# A nanobody against a Paenibacillus elgii phosphopantetheine attachment protein

The surface this nanobody covers is a patch of helices and loops, with aromatic side chains set among charged ones and the target's C-terminal tail along one edge. The target is a phosphopantetheine attachment protein from Paenibacillus elgii, or possibly one domain of it. All structures and binding effects here are predicted by computation, not measured in a laboratory.

Target sequence: MLEERKDIRDSVLQILKEIISVDDAINRDDFLGEHGLDSIKAVSLIVSLEEHFDITFDDGELLFENFSSINNIQEMINKKFEDKSF

Starting nanobody: QVQLVETGGGLVQAGGSLRLSCVASGGTSSIAKVGWFRQAPGKERDFVAGILIRNGITYYQDSVKGRFTISRDNAKNTVYLQMNSLKPEDTAVYYCKAQIKSLRTGRIVDAVWGRGTLVTVSS

Predicted starting complex, target first:
């Protein structure tokens, strides 16, 4: 139970565990394609990330390489928090 | 529609603490995220911390992690920034920003900024 601290990485890992075969030992830079992430599962991942984090990825951001590691995914989400637009 | 007002800024000595408040009004059910940003003299406005309103997930810039805490009180439509162990480098105008989602589509469609509150940390 993580009542006082909820961070992005823990949520990303939890979502990934529902889509591909990974455990807590996975490294932030491990290539998720070698853990079962293919183009079909990447769509499920993107939808889950958008729903969970209340974010909208732009069309130019929907490249497999942007979702190929936990670190890549976290950087994509960080940018949505850091966005100064408008 | 949505309006944000920051309060809680002021002058404090290094090592001190302040709590900023960002009070939202208007169509507040459309607010997806609230973030704190700061702008020091001669610098661009930079991200400090953010919180998702729906589930409370937070994200912090590395330079404030462990010293600042963002939190929410949804009943009061208020987001707080608790700033501890303040340094002169934290001196800036602090702005809150709300990202607005369309309740029809769920997509982020706009953002609203507050007018800012000045924090001065003296050594």
């Amino acid at each position: 139970m993580l009542e006082e601290r909820k961070d992005i990485r823990d949520s990303v890992l939890q979502i990934l565990k529902e889509i591909i075969s990974v455990d807590d030992a996975i490294n932030r830079d491990d290539f998720l394609g070698e853990h079962g992430l293919d183009s079909i599962k990447a769509v499920s991942l993107i939808v889950s990330l958008e729903e969970h984090f209340d974010i909208t990825f732009d069309d130019g951001e929907l490249l497999f390489e942007n979702f190929s590691s936990i670190n890549n995914i976290q950087e994509m989400i960080n940018k949505k928090f850091e966005d100064k637009s408008f | 529609q949505v309006q944000l007002v920051e309060t809680g800024g002021g002058l404090v000595q290094a090592g001190g603490s302040l709590r900023l408040s960002c009070v939202a009004s208007g169509g507040t059910s459309s607010i997806a995220k609230v973030g704190w940003f700061r702008q020091a003299p001669g610098k661009e406005r930079d991200f400090v911390a953010g919180i998702l309103i729906r589930n409370g997930i937070t994200y912090y810039q590395d330079s404030v992690k462990g010293r600042f805490t963002i939190s929410r009180d949804n009943a009061k439509n208020t987001v707080y920034l608790q700033m501890n162990s303040l340094k002169p480098e934290d001196t800036a105008v602090y702005y809150c920003k709300a990202q607005i989602k369309s309740l029809r589509t769920g997509r982020i469609v706009d953002a609203v900024w507050g007018r800012g509150t000045l924090v001065t940390v003296s050594s």

Numbering runs sequentially along each chain, without an antibody numbering scheme. Every mutation is in the binder, and each round is compared with the parent, the best design up to that point.

At the start, the binder's CDR2 lies over the target's I8, H52, F53 and F81. CDR1 reaches the target's F53, D54 and F81, while CDR3 and the framework meet the tail from K80 to F86. CDR3 also touches the target's D54 and T56.

## Round 1: A32L, I57R, K101R

Following A32L, I57R and K101R, the binder is predicted to bind far more weakly, and no reliable complex emerges. In the parent, A32 (CDR1) rests against the target's D54, and K101 (CDR3) forms a salt bridge with it. I57 (CDR2) sits among the target's K6, I8, H52 and F53. Arginine at 57 brings charge into a largely hydrophobic site near a lysine, a plausible problem, though any of the three mutations could be responsible.

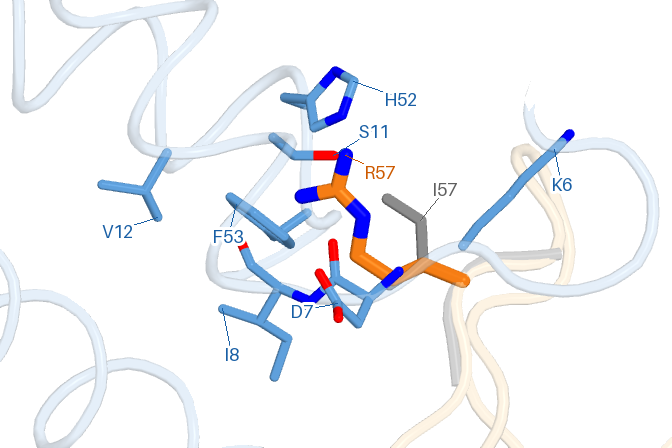
I57R laid onto the parent's pose near the target's K6, I8, H52 and F53, with the old side chain gray, the new one orange and target residues blue. Throughout, dashed lines are the polar contacts of just the one model drawn; the description keeps to bonds found in a majority of the models.

## Round 2: G50R, L52F, Y59W

The complex bearing G50R, L52F and Y59W is likely far looser than the parent's, and its geometry is uncertain. All three CDR2 positions face the target's F81. G50 grazes it, L52 lies against it and F53, and Y59 touches it and I8 while hydrogen bonding to the target's N78 and E82. Every replacement is larger, so crowding is a reasonable guess.

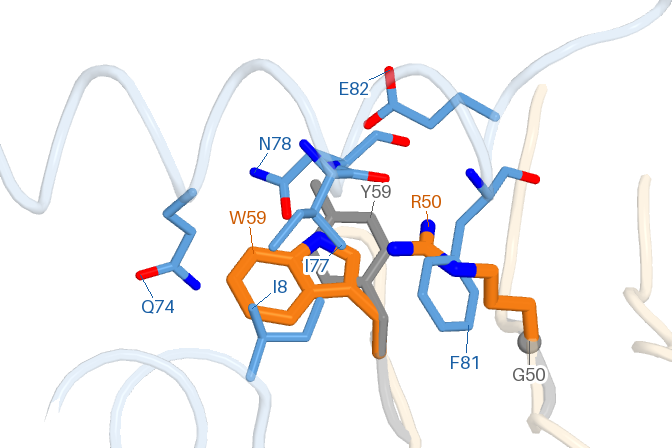
Y59W and G50R laid onto the parent's pose beside the target's I8, N78, F81 and E82.

## Round 3: K97A

The K97A change seems to hurt predicted binding. The CDR3 lysine donates a hydrogen bond to the backbone of the target's D83, whereas alanine only leans on the target's F86. Nearby, the binder's F37 trades the target's E82 and K84 for F86, and the binder's K33 loses F81. A new salt bridge from the binder's D46 to the target's K84 does not compensate, which suggests that the lysine helps position the tail.

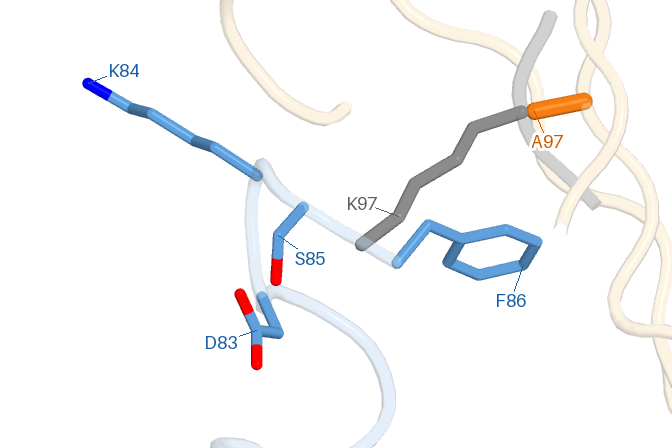
K97A beside the target's D83, K84, S85 and F86.

## Round 4: L52V, Q99Y, A111I

With L52V, Q99Y and A111I, predicted binding is much weaker, and the binder cannot be placed with confidence. Valine shortens the CDR2 side chain that meets the target's F53 and F81. In CDR3, tyrosine replaces the amide bonded to the backbone of the target's K80, and isoleucine adds bulk against its F86. These effects cannot be separated.

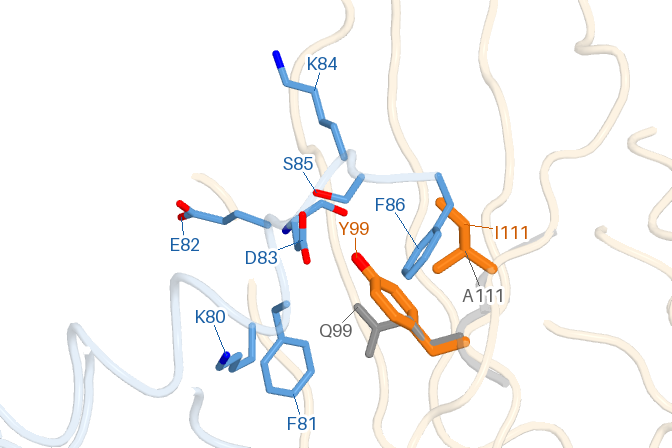
Q99Y and A111I laid onto the parent's pose along the target's K80 to F86.

## Round 5: Y59G

Y59G likely gives a far looser complex, with no dependable model of it. Glycine removes the CDR2 ring that rests on the target's I8 and F81, along with the hydrogen bonds to its N78 and E82. As a lone mutation, it marks this side chain as important, probably for both packing and polar contact, although added backbone flexibility may contribute.

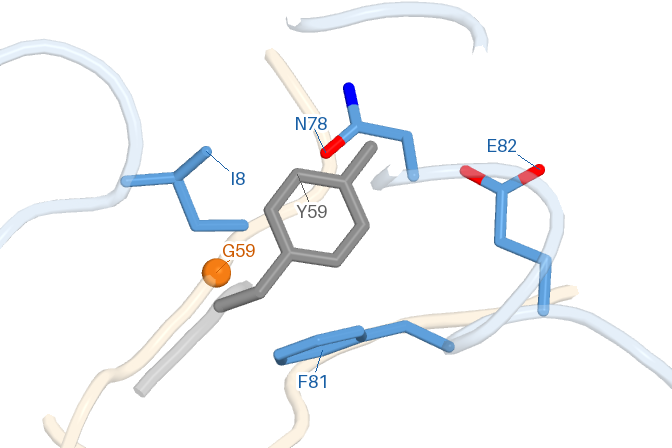
Y59G with the target's I8, N78, F81 and E82.

## Round 6: L52R, R54S, I57A

Together, L52R, R54S and I57A seem to hurt predicted binding badly, leaving the docking unresolved. In the parent, the binder's R54 forms a salt bridge with the target's D54 and hydrogen bonds to the backbone of its E51 and H52. Serine lacks the charge and reach for this. The other two CDR2 mutations put a charge against the target's F53 and F81 and strip hydrophobic surface from beside I8, so each is a possible cause.

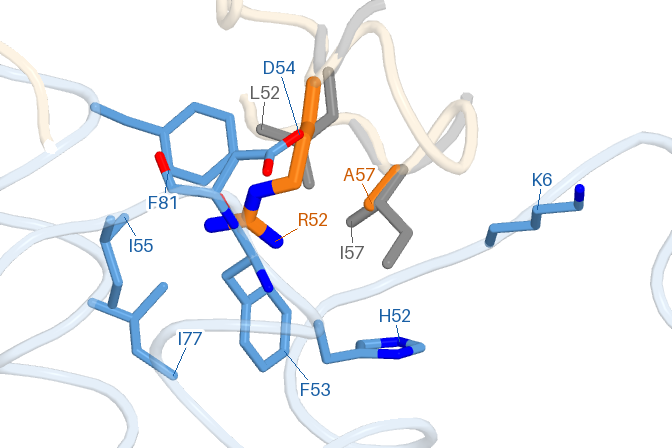
I57A and L52R laid onto the parent's pose near the target's K6, H52, F53 and F81.

## Round 7: I57M

Following I57M, the binder is expected to bind far more weakly, and its placement becomes unreliable. Methionine is still hydrophobic, but it is longer, unbranched and more flexible. The CDR2 isoleucine's site among the target's K6, I8, H52 and F53 therefore appears to select for shape as well as hydrophobicity.

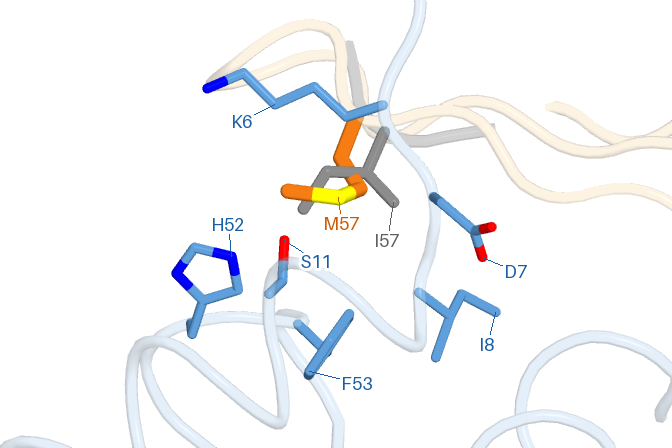
I57M with the target's K6, I8, H52 and F53.

## Round 8: R54K, N55S, I57V

The complex with R54K, N55S and I57V is likely much looser and cannot be modelled confidently. These CDR2 mutations are conservative, yet each gives something up. Lysine lacks arginine's broad hydrogen-bonding group for the target's E51 and H52 backbone. Serine may fall short of the H52 backbone that asparagine reaches, and valine offers less surface to the target's I8 and F53. Their individual shares are unknown.

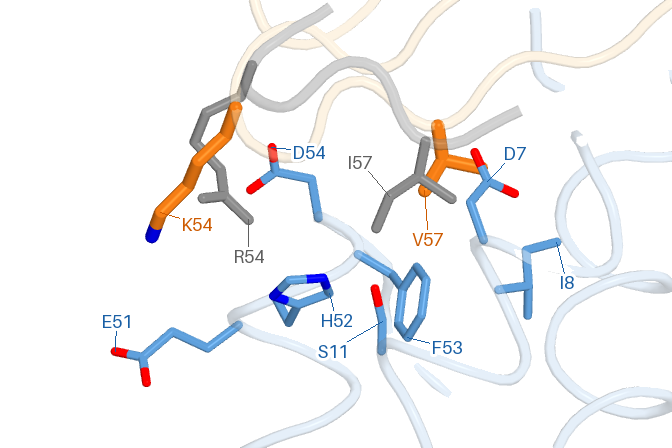
I57V and R54K with the target's I8, E51, H52, F53 and D54.

## Round 9: L52M, G56L, Y59H

The combination of L52M, G56L and Y59H seems to help predicted binding, and this design becomes the parent. Within CDR2, methionine keeps leucine's contacts with the target's F53 and F81 and extends to its D54. Where glycine skimmed the target's K6, L56 forms a backbone hydrogen bond with it and touches E3 and E4. Histidine, smaller than tyrosine but still aromatic and polar, preserves the contacts with the target's I8, N78, F81 and E82, hydrogen bonds included. This round cannot assign the gain to any one mutation.

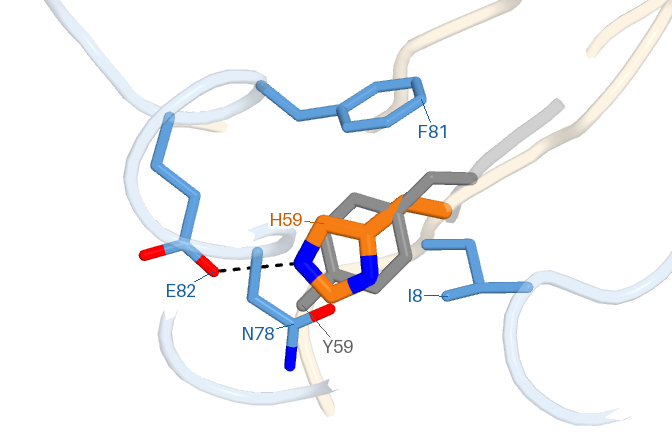
Y59H with the target's I8, N78, F81 and E82.

## Round 10: L56F, I108M, A111P

After L56F, I108M and A111P, the binder is predicted to bind about as strongly as before, and the parent stays. F56 (CDR2) keeps the target's E3 but loses E4 and the bond to K6. In CDR3, M108 meets the target's D54 more fully, and P111 retains its F86. The binder's D46 gains a salt bridge to the target's K84 and W113 a bond to the S85 backbone, while Q99 loses its bond to the target's K80. Gains and losses may simply cancel.

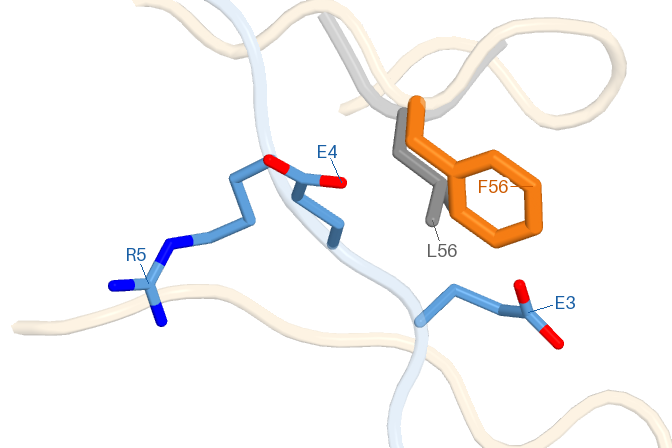
L56F beside the target's E3, E4 and R5.

## Round 11: M52R, R54V, D110A

M52R, R54V and D110A likely loosen the complex greatly, and no trustworthy arrangement is found. In CDR2, a charge replaces the methionine against the target's F53 and F81, and valine cannot make arginine's salt bridge to the target's D54 or its bonds to the neighboring backbone. D110 (CDR3) only brushes the target's F86, so the CDR2 pair is the likelier cause.

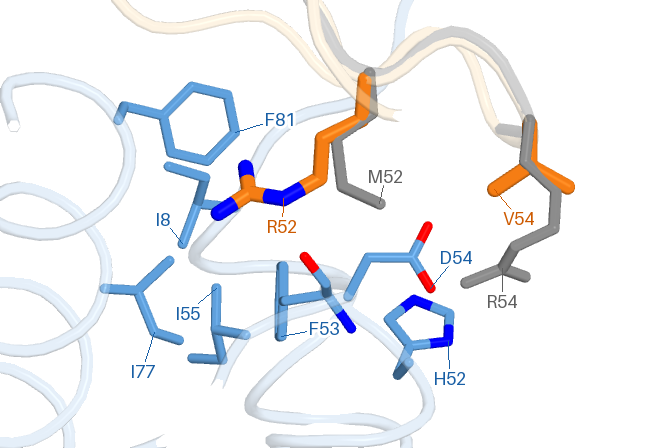
M52R and R54V laid onto the parent's pose near the target's H52, F53, D54 and F81.

## Round 12: N55E, H59Y, Q99P

The N55E, H59Y and Q99P changes seem to hurt predicted binding severely, leaving the complex poorly defined. Glutamate cannot donate the hydrogen bond that N55 (CDR2) gives the backbone of the target's H52. Proline removes the bond from Q99 (CDR3) to the target's K80 and constrains the loop. Tyrosine at 59 fits against the target's I8 and F81 in the starting design, making it the least obvious suspect.

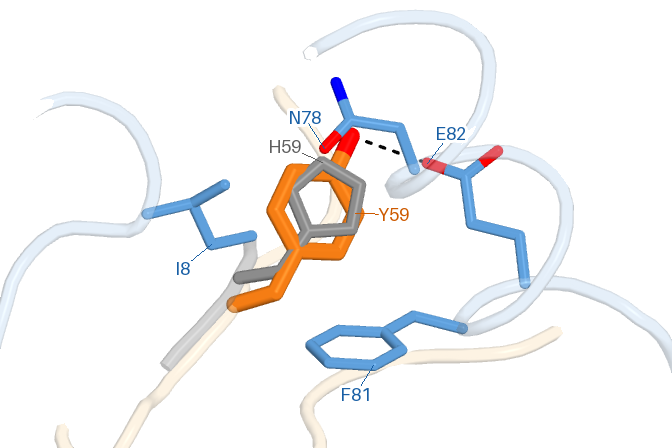
H59Y with the target's I8, N78, F81 and E82.

## Round 13: Q99L

Following Q99L, the binder is predicted to bind more weakly. The CDR3 hydrogen bond to the backbone of the target's K80 disappears, and leucine makes only glancing contact with its F86. The binder's K33 and W113 also lose the target's F81 and K84, respectively. A polar side chain seems preferable here, although round 10 suggests that losing this bond can be offset.

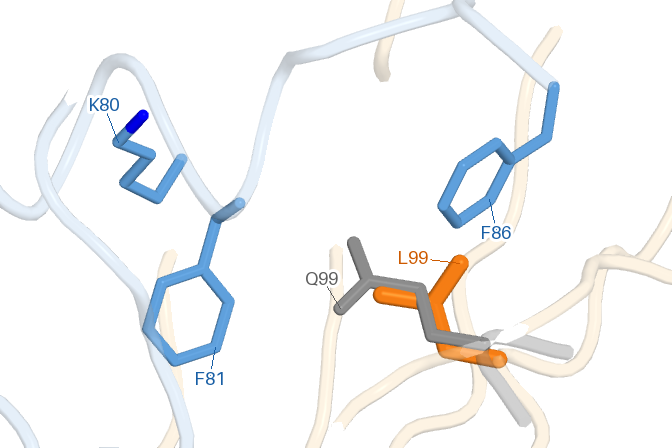
Q99L with the target's K80, F81 and F86.

## Round 14: D110E

The complex bearing D110E is likely no different in strength from the parent's, so the mutation is not kept. Either acid at this CDR3 position hardly meets the target's F86, as expected at the interface's edge. The binder's I108 gains contact with F86, without evident benefit.

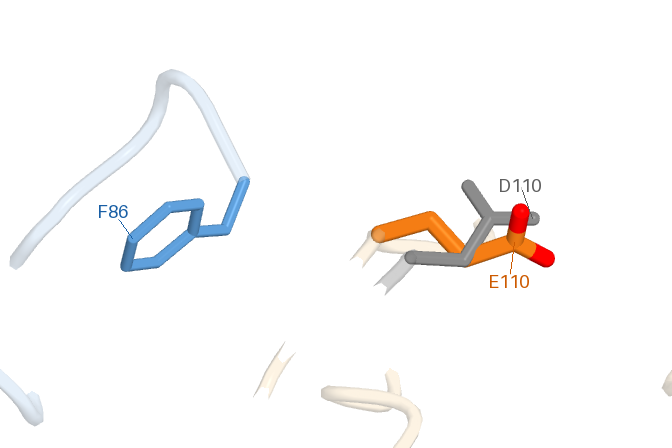
D110E beside the target's F86.

## Round 15: M52W, R54S, I57Y

M52W, R54S and I57Y seem to hurt predicted binding greatly, and no credible docking results. Large rings replace the CDR2 side chains fitted against the target's I8, F53 and F81, while serine gives up the salt bridge to the target's D54. Crowding, lost polar contacts or both could explain the drop.

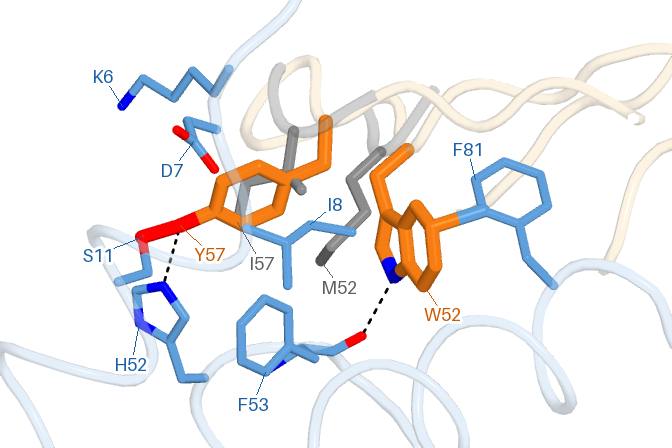
I57Y and M52W with the target's I8, H52, F53 and F81.

## Round 16: L56G

Following L56G, the binder is predicted to bind more strongly, and this design becomes the parent. The restored CDR2 glycine loses leucine's contacts with the target's E3 and E4 and its backbone bond to K6, which it now only skims. Those losses do not explain the gain, but glycine may let the loop turn with less strain. The benefit in round 9 thus appears to come from L52M, Y59H or both.

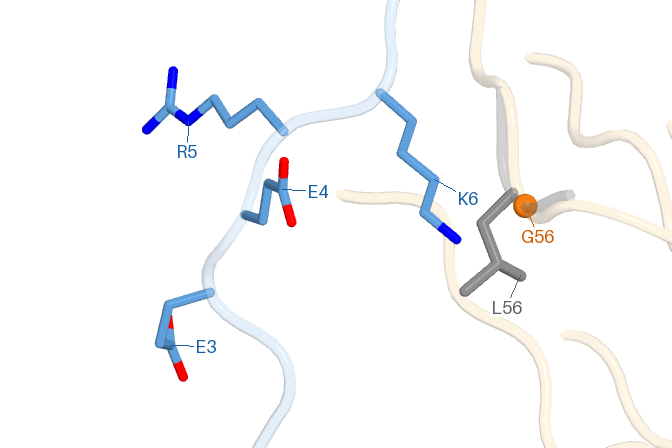
L56G beside the target's E3, E4, R5 and K6.

## Round 17: R107I

The complex with R107I is likely far looser, and its structure is uncertain. The CDR3 arginine lies against the target's T56 with no salt bridge. This modest contact does not account for so large an effect, though a branched hydrophobic residue might alter the loop's shape.

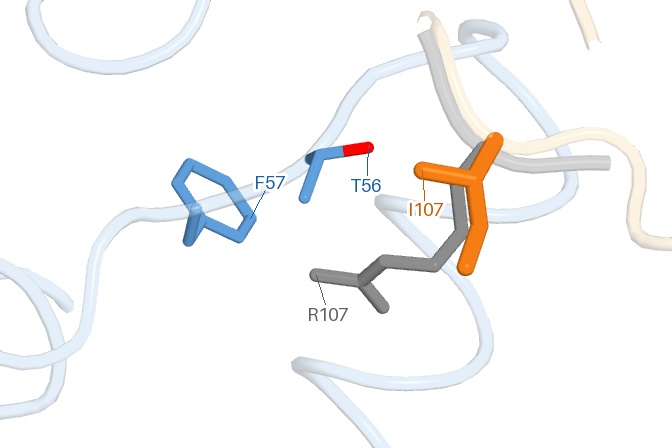
R107I laid onto the parent's pose beside the target's T56 and F57.

## The final design

The best design comes from round 16 and differs from the start only by L52M and Y59H. It is predicted to bind far better than the start, with a confidently modelled interface.

Final nanobody: QVQLVETGGGLVQAGGSLRLSCVASGGTSSIAKVGWFRQAPGKERDFVAGIMIRNGITHYQDSVKGRFTISRDNAKNTVYLQMNSLKPEDTAVYYCKAQIKSLRTGRIVDAVWGRGTLVTVSS

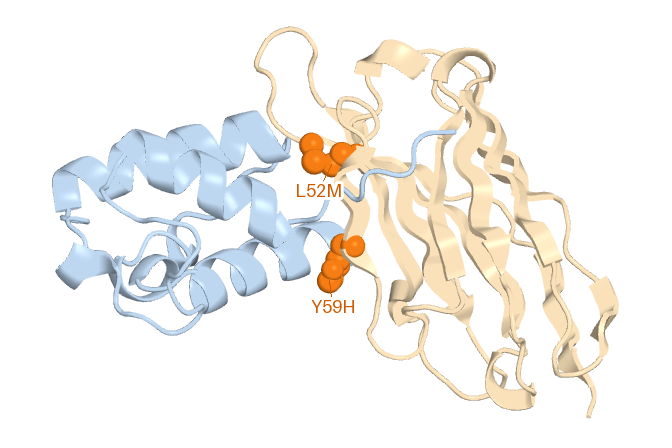
The whole final complex, with the target pale blue, the binder pale orange and the side chains changed by L52M and Y59H as orange spheres.

## What this target wants from a binder

The predictions favor a closely fitted CDR2 over the target's I8, F53 and F81. This means isoleucine at binder position 57, a flexible hydrophobic methionine at 52, and a ring that can hydrogen bond at 59, where histidine reaches the target's E82. Methionine and histidine are supported only as a pair. Glycine is preferred to leucine at 56.

Around this core, the models favor hydrogen-bond donors aimed at the target's backbone. The binder's K97 meets D83, and its Q99 meets K80. Its K33, R54 and N55 address the target's E51 to D54 stretch, with R54 and K101 forming salt bridges to D54, though none of these four is tested alone. The framework's F37, F47 and W113 support the target's tail, and its E44 pairs with the target's K84. Arginine at 107 is worth keeping, for reasons that remain unclear.

The predictions argue against removing the side chain at 59, putting methionine at 57, or replacing K97 or Q99 with nonpolar residues. Added charge or large rings at 52 and 57 also look unfavorable, on evidence from combined mutations only. Extra contacts at the rim do not by themselves make predicted binding stronger.